Client: The target is a putative cell wall hydrolase from a viral metagenome: MLQPGTILADELDDISVAKTIAGEAIGEGYVGMYAVACVIQNRMIKSSMSKRPILRPVEVTRVGFYGKDNKVALRGYLKAKKALLKLVYTLNRLELKDITGGATHFENVEAYGRPRWSKNMIITCKIGRHTFFKIRERS

The starting nanobody, numbered sequentially along its chain, is: QVQLQESGGGLVQAGGSLRLSCAASGSTGYIRYMGWYRQAPGKQREFVAISFAGGTDYAGSVKGRFTISRDNAKNTVYLQMNSLEPEDTAVYYCNVGTRSGSYWGQGTQVTVSA

Here is the predicted structure of the unmutated complex.
Amino acid sequence: MLQPGTILADELDDISVAKTIAGEAIGEGYVGMYAVACVIQNRMIKSSMSKRPILRPVEVTRVGFYGKDNKVALRGYLKAKKALLKLVYTLNRLELKDITGGATHFENVEAYGRPRWSKNMIITCKIGRHTFFKIRERS
Amino acid sequence: QVQLQESGGGLVQAGGSLRLSCAASGSTGYIRYMGWYRQAPGKQREFVAISFAGGTDYAGSVKGRFTISRDNAKNTVYLQMNSLEPEDTAVYYCNVGTRSGSYWGQGTQVTVSA
Repeated sequence: MLQPGTILADELDDISVAKTIAGEAIGEGYVGMYAVACVIQNRMIKSSMSKRPILRPVEVTRVGFYGKDNKVALRGYLKAKKALLKLVYTLNRLELKDITGGATHFENVEAYGRPRWSKNMIITCKIGRHTFFKIRERS
Repeated sequence: QVQLQESGGGLVQAGGSLRLSCAASGSTGYIRYMGWYRQAPGKQREFVAISFAGGTDYAGSVKGRFTISRDNAKNTVYLQMNSLEPEDTAVYYCNVGTRSGSYWGQGTQVTVSA
């Protein structure tokens, strides 16, 4: 059985992930937020290939995601709370059907330019204003 | 506590087939993914295939030849390996991810002779 403190910590982590997704893509609607969640899932799946797998989505969003912990994230979360928490529940179970072509990175290139980190990456798709990228695999 | 039991390895001639199985038991809870890795002598362990509710993924070197499948009722993952090549010779390890951790089997030897 889960401990009371464990339940609260999980709930706060889920809210943090939901806020991050909203902060990244609330303006792109549900499909855009779903795509960001797929990137998080893809990073978790790729981590299972390493010695230090990422076991929780909040570990992904803790580093490298721009939109967390700001007013846009909070307002977006409050606006779409039920849908976001359902999305995060699905993400925690790795149940998302990936729509990003395996992407592990994304950026609004039109607004912020092509990032240096994308120089050697493969563009997989564009959803809303976001361009999605994956790492080029070595054979 | 999660325990993994692999089976199905062995010796096979090039072009042959083998099917690996790995059963997870114990206090698993929700199993988020099950997968296969392999390690040839003198090499690092490398990814082979993974199965999760959202889909599957394969290493490029085995796509089209290997098929991962999963029986959730038995907490068992399978790897059907067809068109085996000597380069597929390795110890194959089962890997299972749960909320609490990532668990590894002891491995099963697959040897593909020319």

Consultant: All the structures and binding effects discussed here are predicted by computation, not measured in a laboratory.

Client: Is any binding benefit predicted from R32F/Y33S/G54H?

Consultant: None. It's a large predicted liability. In the starting binder, Arg32 and Gly54 hydrogen-bond to the backbone of target Leu55 and Leu94, respectively, while Tyr33 rests against target Ser48 and Leu94. The variant has no reliably modelled placement, so the damage can't be traced to one mutation.

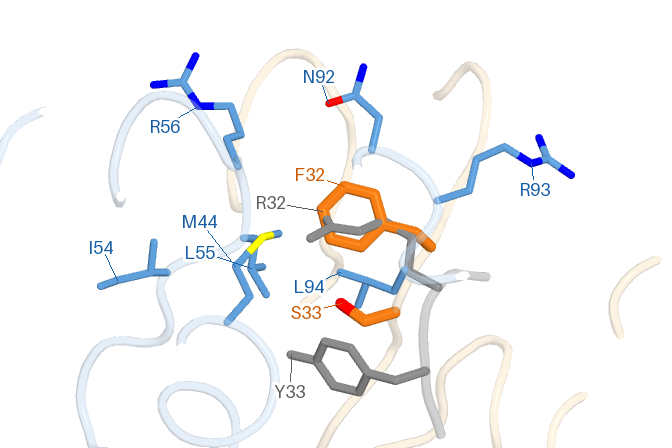
R32F and Y33S near target Leu55 and Leu94, with old side chains gray, new ones orange and target residues blue. The close-ups each come from a single predicted structure, whose polar contacts are dashed; the discussion ignores those that don't recur across predictions.

Client: Does Y33F/I50F/S102G raise, lower or preserve predicted binding?

Consultant: Lowers it sharply. Originally, binder Tyr33 meets target Ser48 and Leu94, Ile50 meets target Ile45, and Ser102 grazes target Pro53. The new complex is too uncertain to show what replaces those contacts.

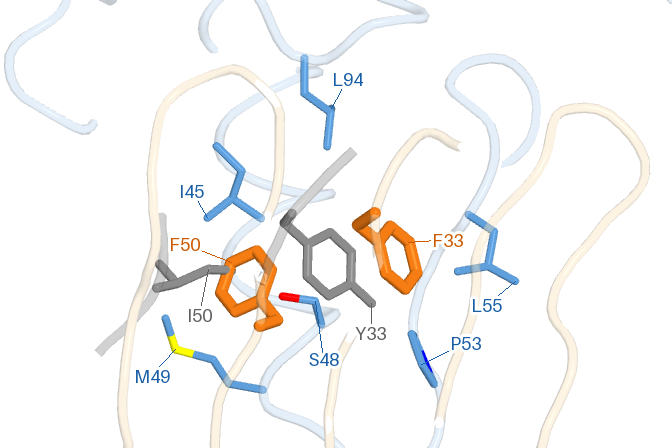
Y33F and I50F near target Ile45, Ser48 and Leu94.

Client: Is Y30F predicted to bind less well than the current lead?

Consultant: Yes, less well. Binder Tyr30 hydrogen-bonds to target Glu95 and the backbone of Arg93. Phenylalanine still lies against Arg93 but makes neither bond, suggesting that the hydroxyl matters. Binder Ala53 also loses its backbone bond to target Lys97.

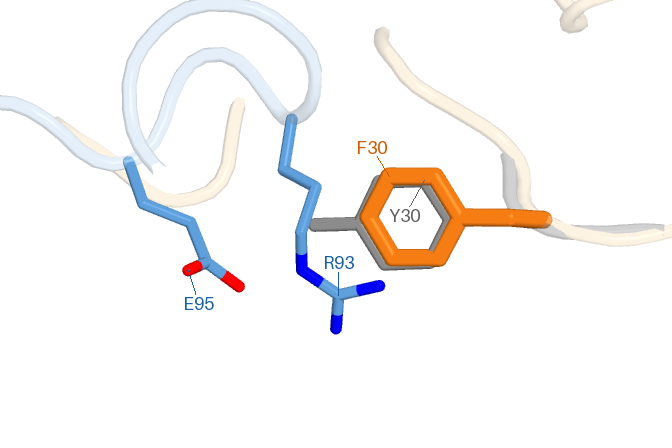
Y30F with target Arg93 and Glu95.

Client: Any binding benefit from Y33S alone?

Consultant: No predicted benefit, no harm. The ring's packing against target Ser48 and Leu94 gives way to faint contact with Ile54 and Leu94. The binder shifts, losing some contacts while its Arg32 gains target Ile54 and its Tyr37 gains target Lys51, which may compensate. The starting design remains the current lead.

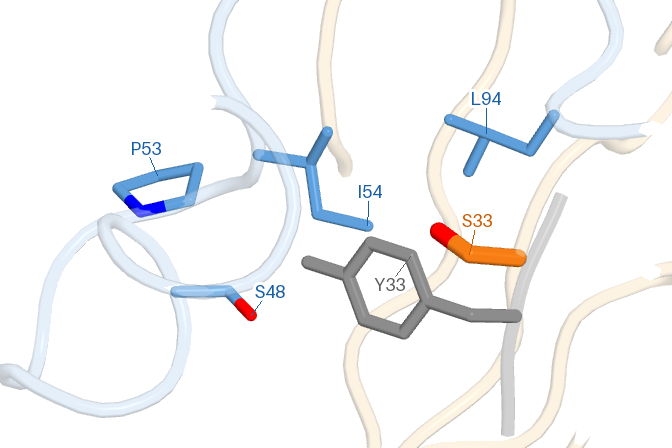
Y33S with target Ser48, Ile54 and Leu94.

Client: Tell me whether F52W raises, lowers or preserves binding.

Consultant: Raises it in the prediction, so this becomes the current lead. Binder Phe52 touches target Ile45 and Leu94, whereas Trp52 keeps only Ile45. Binder Tyr30 gains packing against target Glu95, but hydrogen bonds to target Leu94 and Lys97 disappear. A larger ring may suit this hydrophobic patch, though the contacts don't clearly explain the gain.

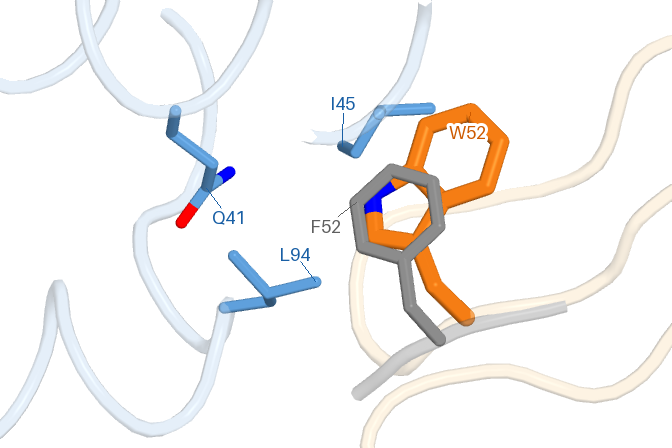
F52W with target Gln41, Ile45 and Leu94.

Client: Does R32Q/G54L/S102Q bind less well than the current lead?

Consultant: No, it's predicted to bind better, and all three mutations carry forward. Binder Gln32 keeps arginine's hydrogen bonds to the backbone of target Leu55 and Asn92, without a positive charge beside target Arg93. Where glycine only skims target Leu94, binder Leu54 lies along target Glu95, Leu96 and Lys97. Binder Gln102 also firms up contact with target Pro53. Fuller packing plausibly helps, but no single mutation can take the credit.

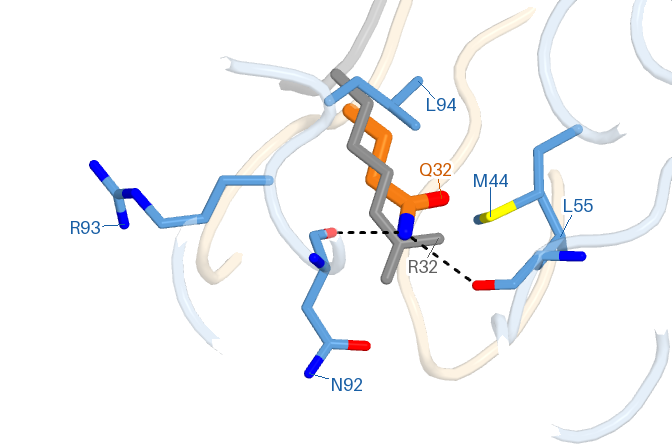
R32Q with target Leu55, Asn92, Arg93 and Leu94.

Client: Any binding benefit from I50V/W52N/D57I?

Consultant: None. The predicted loss is large. Binder Asn52 trades tryptophan's contact with target Ile45 and Leu94 for a hydrogen bond to Ser48. Binder Val50 keeps target Met49 but loses Ser48, and binder Ile57 lets go of Met49. Hydrogen bonds to target Glu95 and Asn92 also vanish. A small polar group probably makes a poor substitute for hydrophobic cover, although these mutations aren't separated.

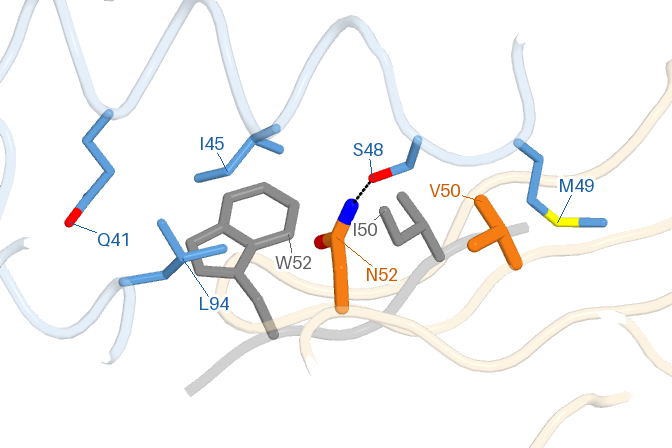
W52N and I50V with target Ile45, Ser48, Met49 and Leu94.

Client: Does W52M/R99N/G101I raise, lower or preserve binding?

Consultant: Lowers predicted binding greatly, leaving no dependable pose. In the current lead, binder Trp52 covers target Ile45 and Leu94, and Gly101 hardly reaches target Leu55. Binder Arg99 forms salt bridges with target Asp10 and Asp14 and a hydrogen bond with Asn92. Removing both the ring and the charge may be too much.

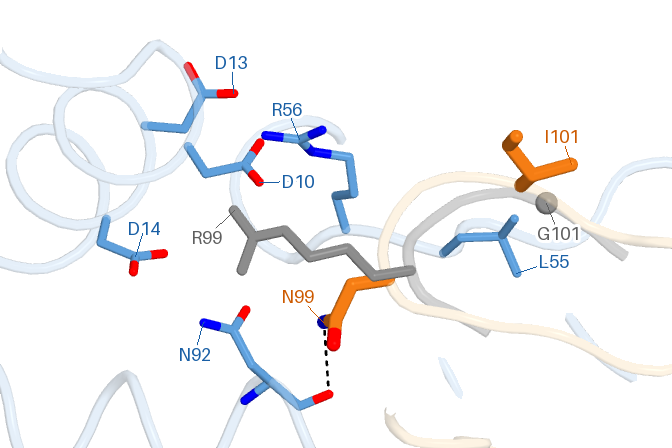
R99N and G101I near target Asp10, Asp14, Leu55 and Asn92.

Client: Does Y33F/D57E/G97V bind less well than the current lead?

Consultant: No, its computed binding is better, and it becomes the current lead. Binder Tyr33 meets only target Ser48, whereas Phe33 also reaches Met44, Ile45 and Leu94. Shedding the hydroxyl may let the ring settle into that mostly nonpolar patch. Binder Val97 gains target Pro53, where glycine merely brushes Leu55, and binder Glu57 retains target Met49. The gain belongs to the set.

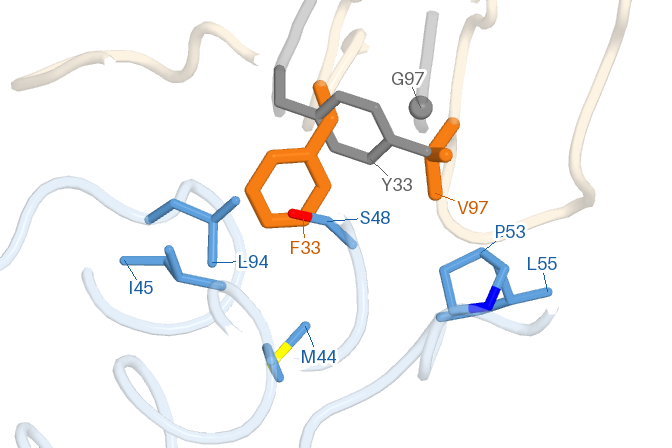
Y33F and G97V with target Met44, Ile45, Pro53 and Leu94.

Client: Any binding benefit from R99S/S100D/G101W?

Consultant: None. It's a predicted liability. Binder Ser99 keeps the backbone bond to target Arg56 but loses arginine's links to Asp10 and Asn92. Binder Asp100 gains a salt bridge to target Arg56, apparently not enough to compensate, while Trp101, despite its bulk, scarcely meets target Leu55.

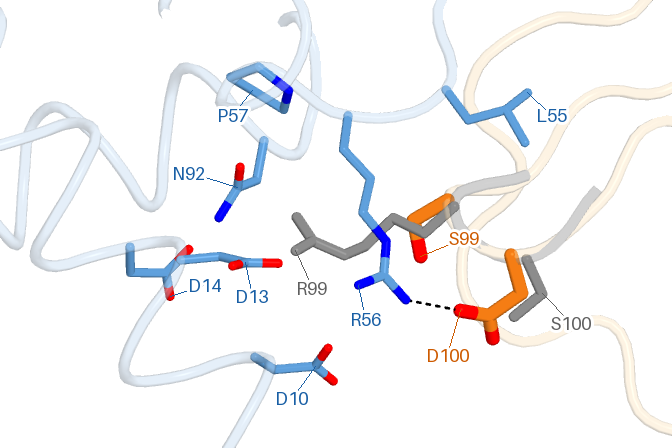
R99S and S100D with target Asp10, Arg56 and Asn92.

Client: Does R99Y alone raise, lower or preserve predicted binding?

Consultant: Lowers it. Binder Tyr99 rests against target Arg56 and Asn92 and keeps the backbone bond, but the salt bridge to Asp10 and its hydrogen bond to Asn92 are gone. Arginine's charged, hydrogen-bonding tip seems worth having even close to the target's positive Arg56.

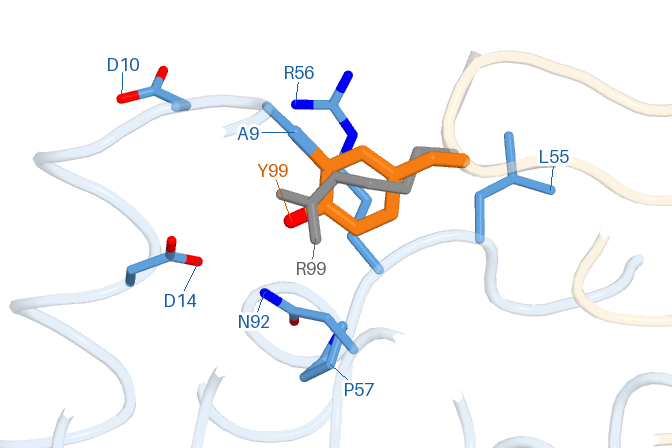
R99Y with target Asp10, Arg56 and Asn92.

Client: Is Y30F/L54D/R99E expected to bind less well than the current lead?

Consultant: Yes, far less well, and its placement is unreliable. Judging from the old contacts, it removes the binder's Tyr30 hydroxyl and could put acids beside target Glu95 and Asp10, where Leu54 and Arg99 of the binder sit. Charge repulsion is plausible, but only an inference.

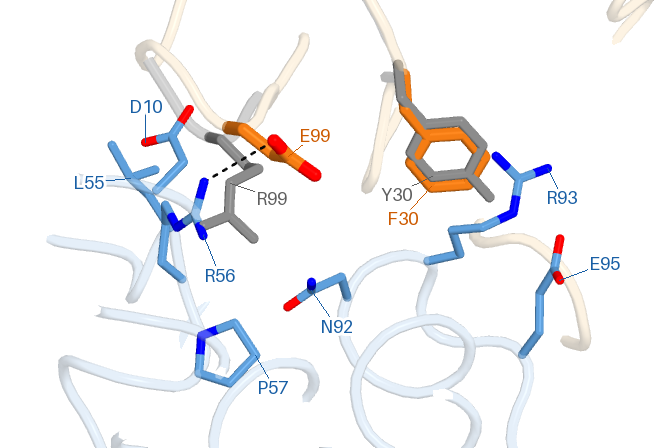
R99E and Y30F near target Asp10, Arg93 and Glu95.

Client: Any binding benefit from Q102S?

Consultant: Neither benefit nor harm is predicted. Serine keeps the contact with target Pro53 and drops glutamine's hydrogen bond to the backbone of target Lys51, so that bond looks dispensable. The current lead keeps Gln102.

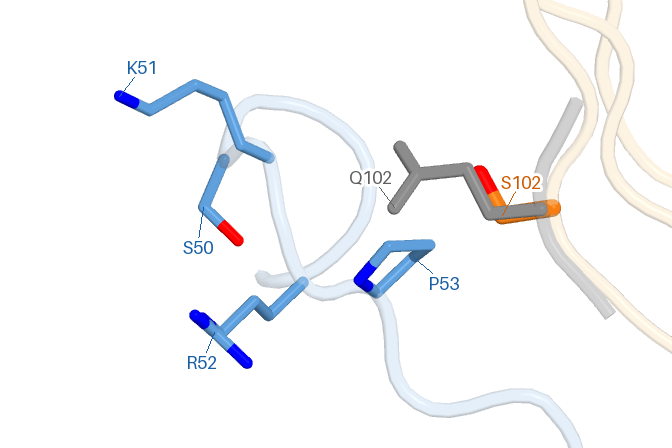
Q102S with target Lys51 and Pro53.

Client: Tell me whether L54V raises, lowers or preserves binding.

Consultant: Preserves it, as modelled, and Leu54 stays. Of target Glu95, Leu96 and Lys97, the shorter valine retains only Glu95, which binder Ala53 now also meets. Binder Arg99 loses its salt bridge to target Asp10 too, so neither that bridge nor leucine's full reach appears essential.

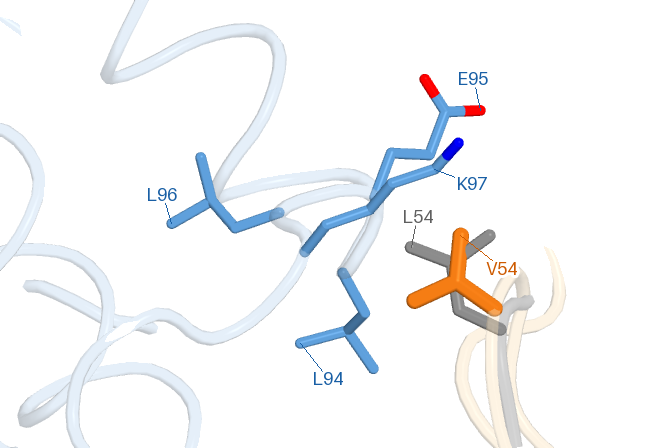
L54V with target Glu95, Leu96 and Lys97.

Client: Is L54F/T98S/R99K predicted to bind less well than the current lead?

Consultant: Yes, much less well. Binder Lys99 keeps the salt bridge to target Asp10 but lacks arginine's hydrogen bond to Asn92. Binder Phe54 loses target Leu96, and Ser98, like threonine, only grazes target Leu55. Charge alone may not replace arginine, but these modest contact changes don't fully explain so large a drop.

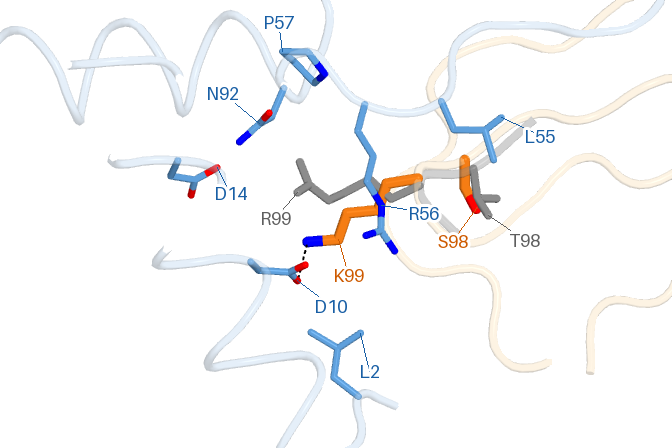
R99K and T98S with target Asp10, Leu55 and Asn92.

Client: Any binding benefit from Q32M/F33Y/A53K?

Consultant: None. Predicted binding suffers. Binder Met32 lacks glutamine's hydrogen bond to the backbone of target Leu55, and Tyr33 gives up target Met44 and Ile45. Binder Lys53 turns a marginal contact into a salt bridge with target Glu95, but Arg99 loses its bonds to target Asp10 and Arg56. Together, the losses seem to outweigh the new charge pair.

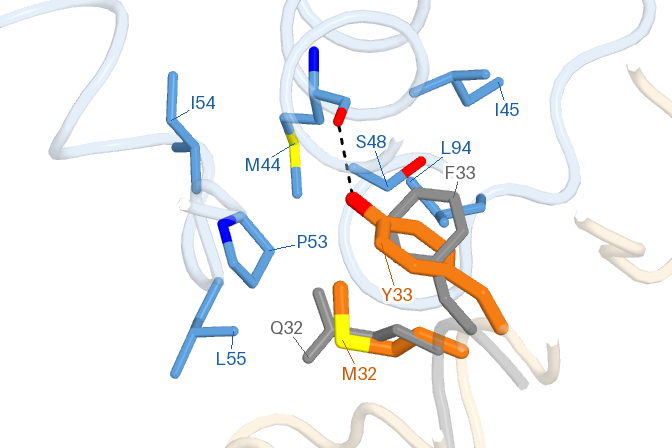
F33Y and Q32M with target Met44, Ile45 and Leu55.

Client: Does T98A raise, lower or preserve computed binding?

Consultant: Lowers it. Either side chain makes only glancing contact with target Leu55. Elsewhere, binder Leu54 loses target Leu96 and Gln32 gains a bond to target Asn92. The contacts offer no clear explanation, though threonine might help shape the binder's CDR3 loop.

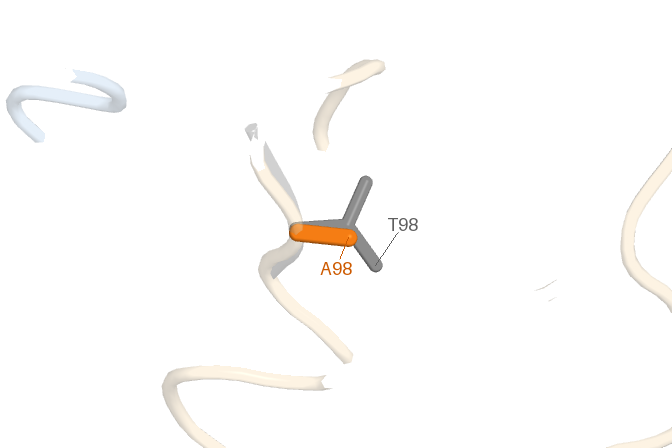
T98A, with no target residue close enough to be drawn.

Client: Does Q32Y/W52N/L54R bind less well than the current lead?

Consultant: Yes, far less well by prediction, with no trustworthy pose to inspect. It replaces the binder's glutamine that bonds to target Leu55, the tryptophan covering target Ile45 and Leu94, and the leucine along target Glu95 to Lys97. Any of these could contribute.

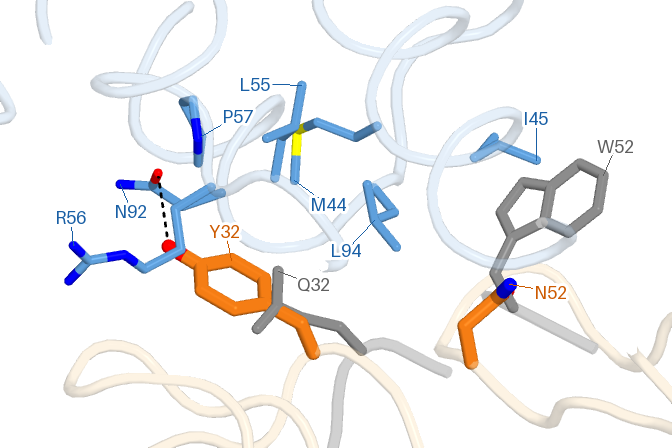
Q32Y and W52N near target Ile45, Leu55 and Leu94.

Client: Which design comes out best overall?

Consultant: The one carrying R32Q/Y33F/F52W/G54L/D57E/G97V/S102Q. Its interface is confidently modelled, and it is predicted to bind far better than the starting design: QVQLQESGGGLVQAGGSLRLSCAASGSTGYIQFMGWYRQAPGKQREFVAISWALGTEYAGSVKGRFTISRDNAKNTVYLQMNSLEPEDTAVYYCNVVTRSGQYWGQGTQVTVSA

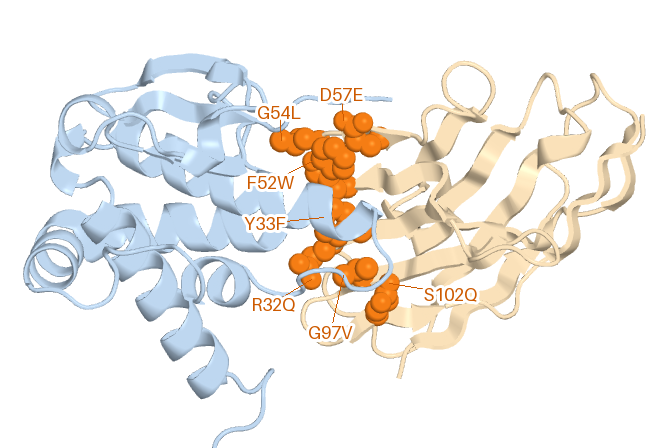
The whole final complex, with the target pale blue, the binder pale orange and side chains that differ from the start as orange spheres.

Client: What does this target want from a binder?

Consultant: The predictions favor hydrophobic cover for target Met44, Ile45 and Leu94, supplied by the binder's Phe33 and Trp52. Tryptophan helps as a single mutation. Phenylalanine's support comes from a combination, and serine is tolerated there in the starting design. Around that patch, binder Leu54 follows the target's Glu95 to Lys97 loop, Val97 and Gln102 meet target Pro53, and Phe47 and Glu57 meet target Met49. Valine at binder position 54 or serine at 102 serves about equally well.

They also favor side chains that donate hydrogen bonds, often to the target's backbone: binder Tyr30 to target Arg93 and Glu95, Gln32 to target Leu55, and the unmutated framework Tyr37 to target Ser48 and Ser50. Binder Arg99 reaches target Asp10 and Asn92, and every variant replacing it fares worse. Binder Thr98 is preferred over alanine despite minimal contact.

The predictions argue against removing the binder's Tyr30 hydroxyl or replacing Arg99. Combinations with asparagine at binder position 52 or a charge at 54 also fare badly, and new salt bridges to target Arg56 or Glu95 don't rescue variants that give up existing packing or hydrogen bonds.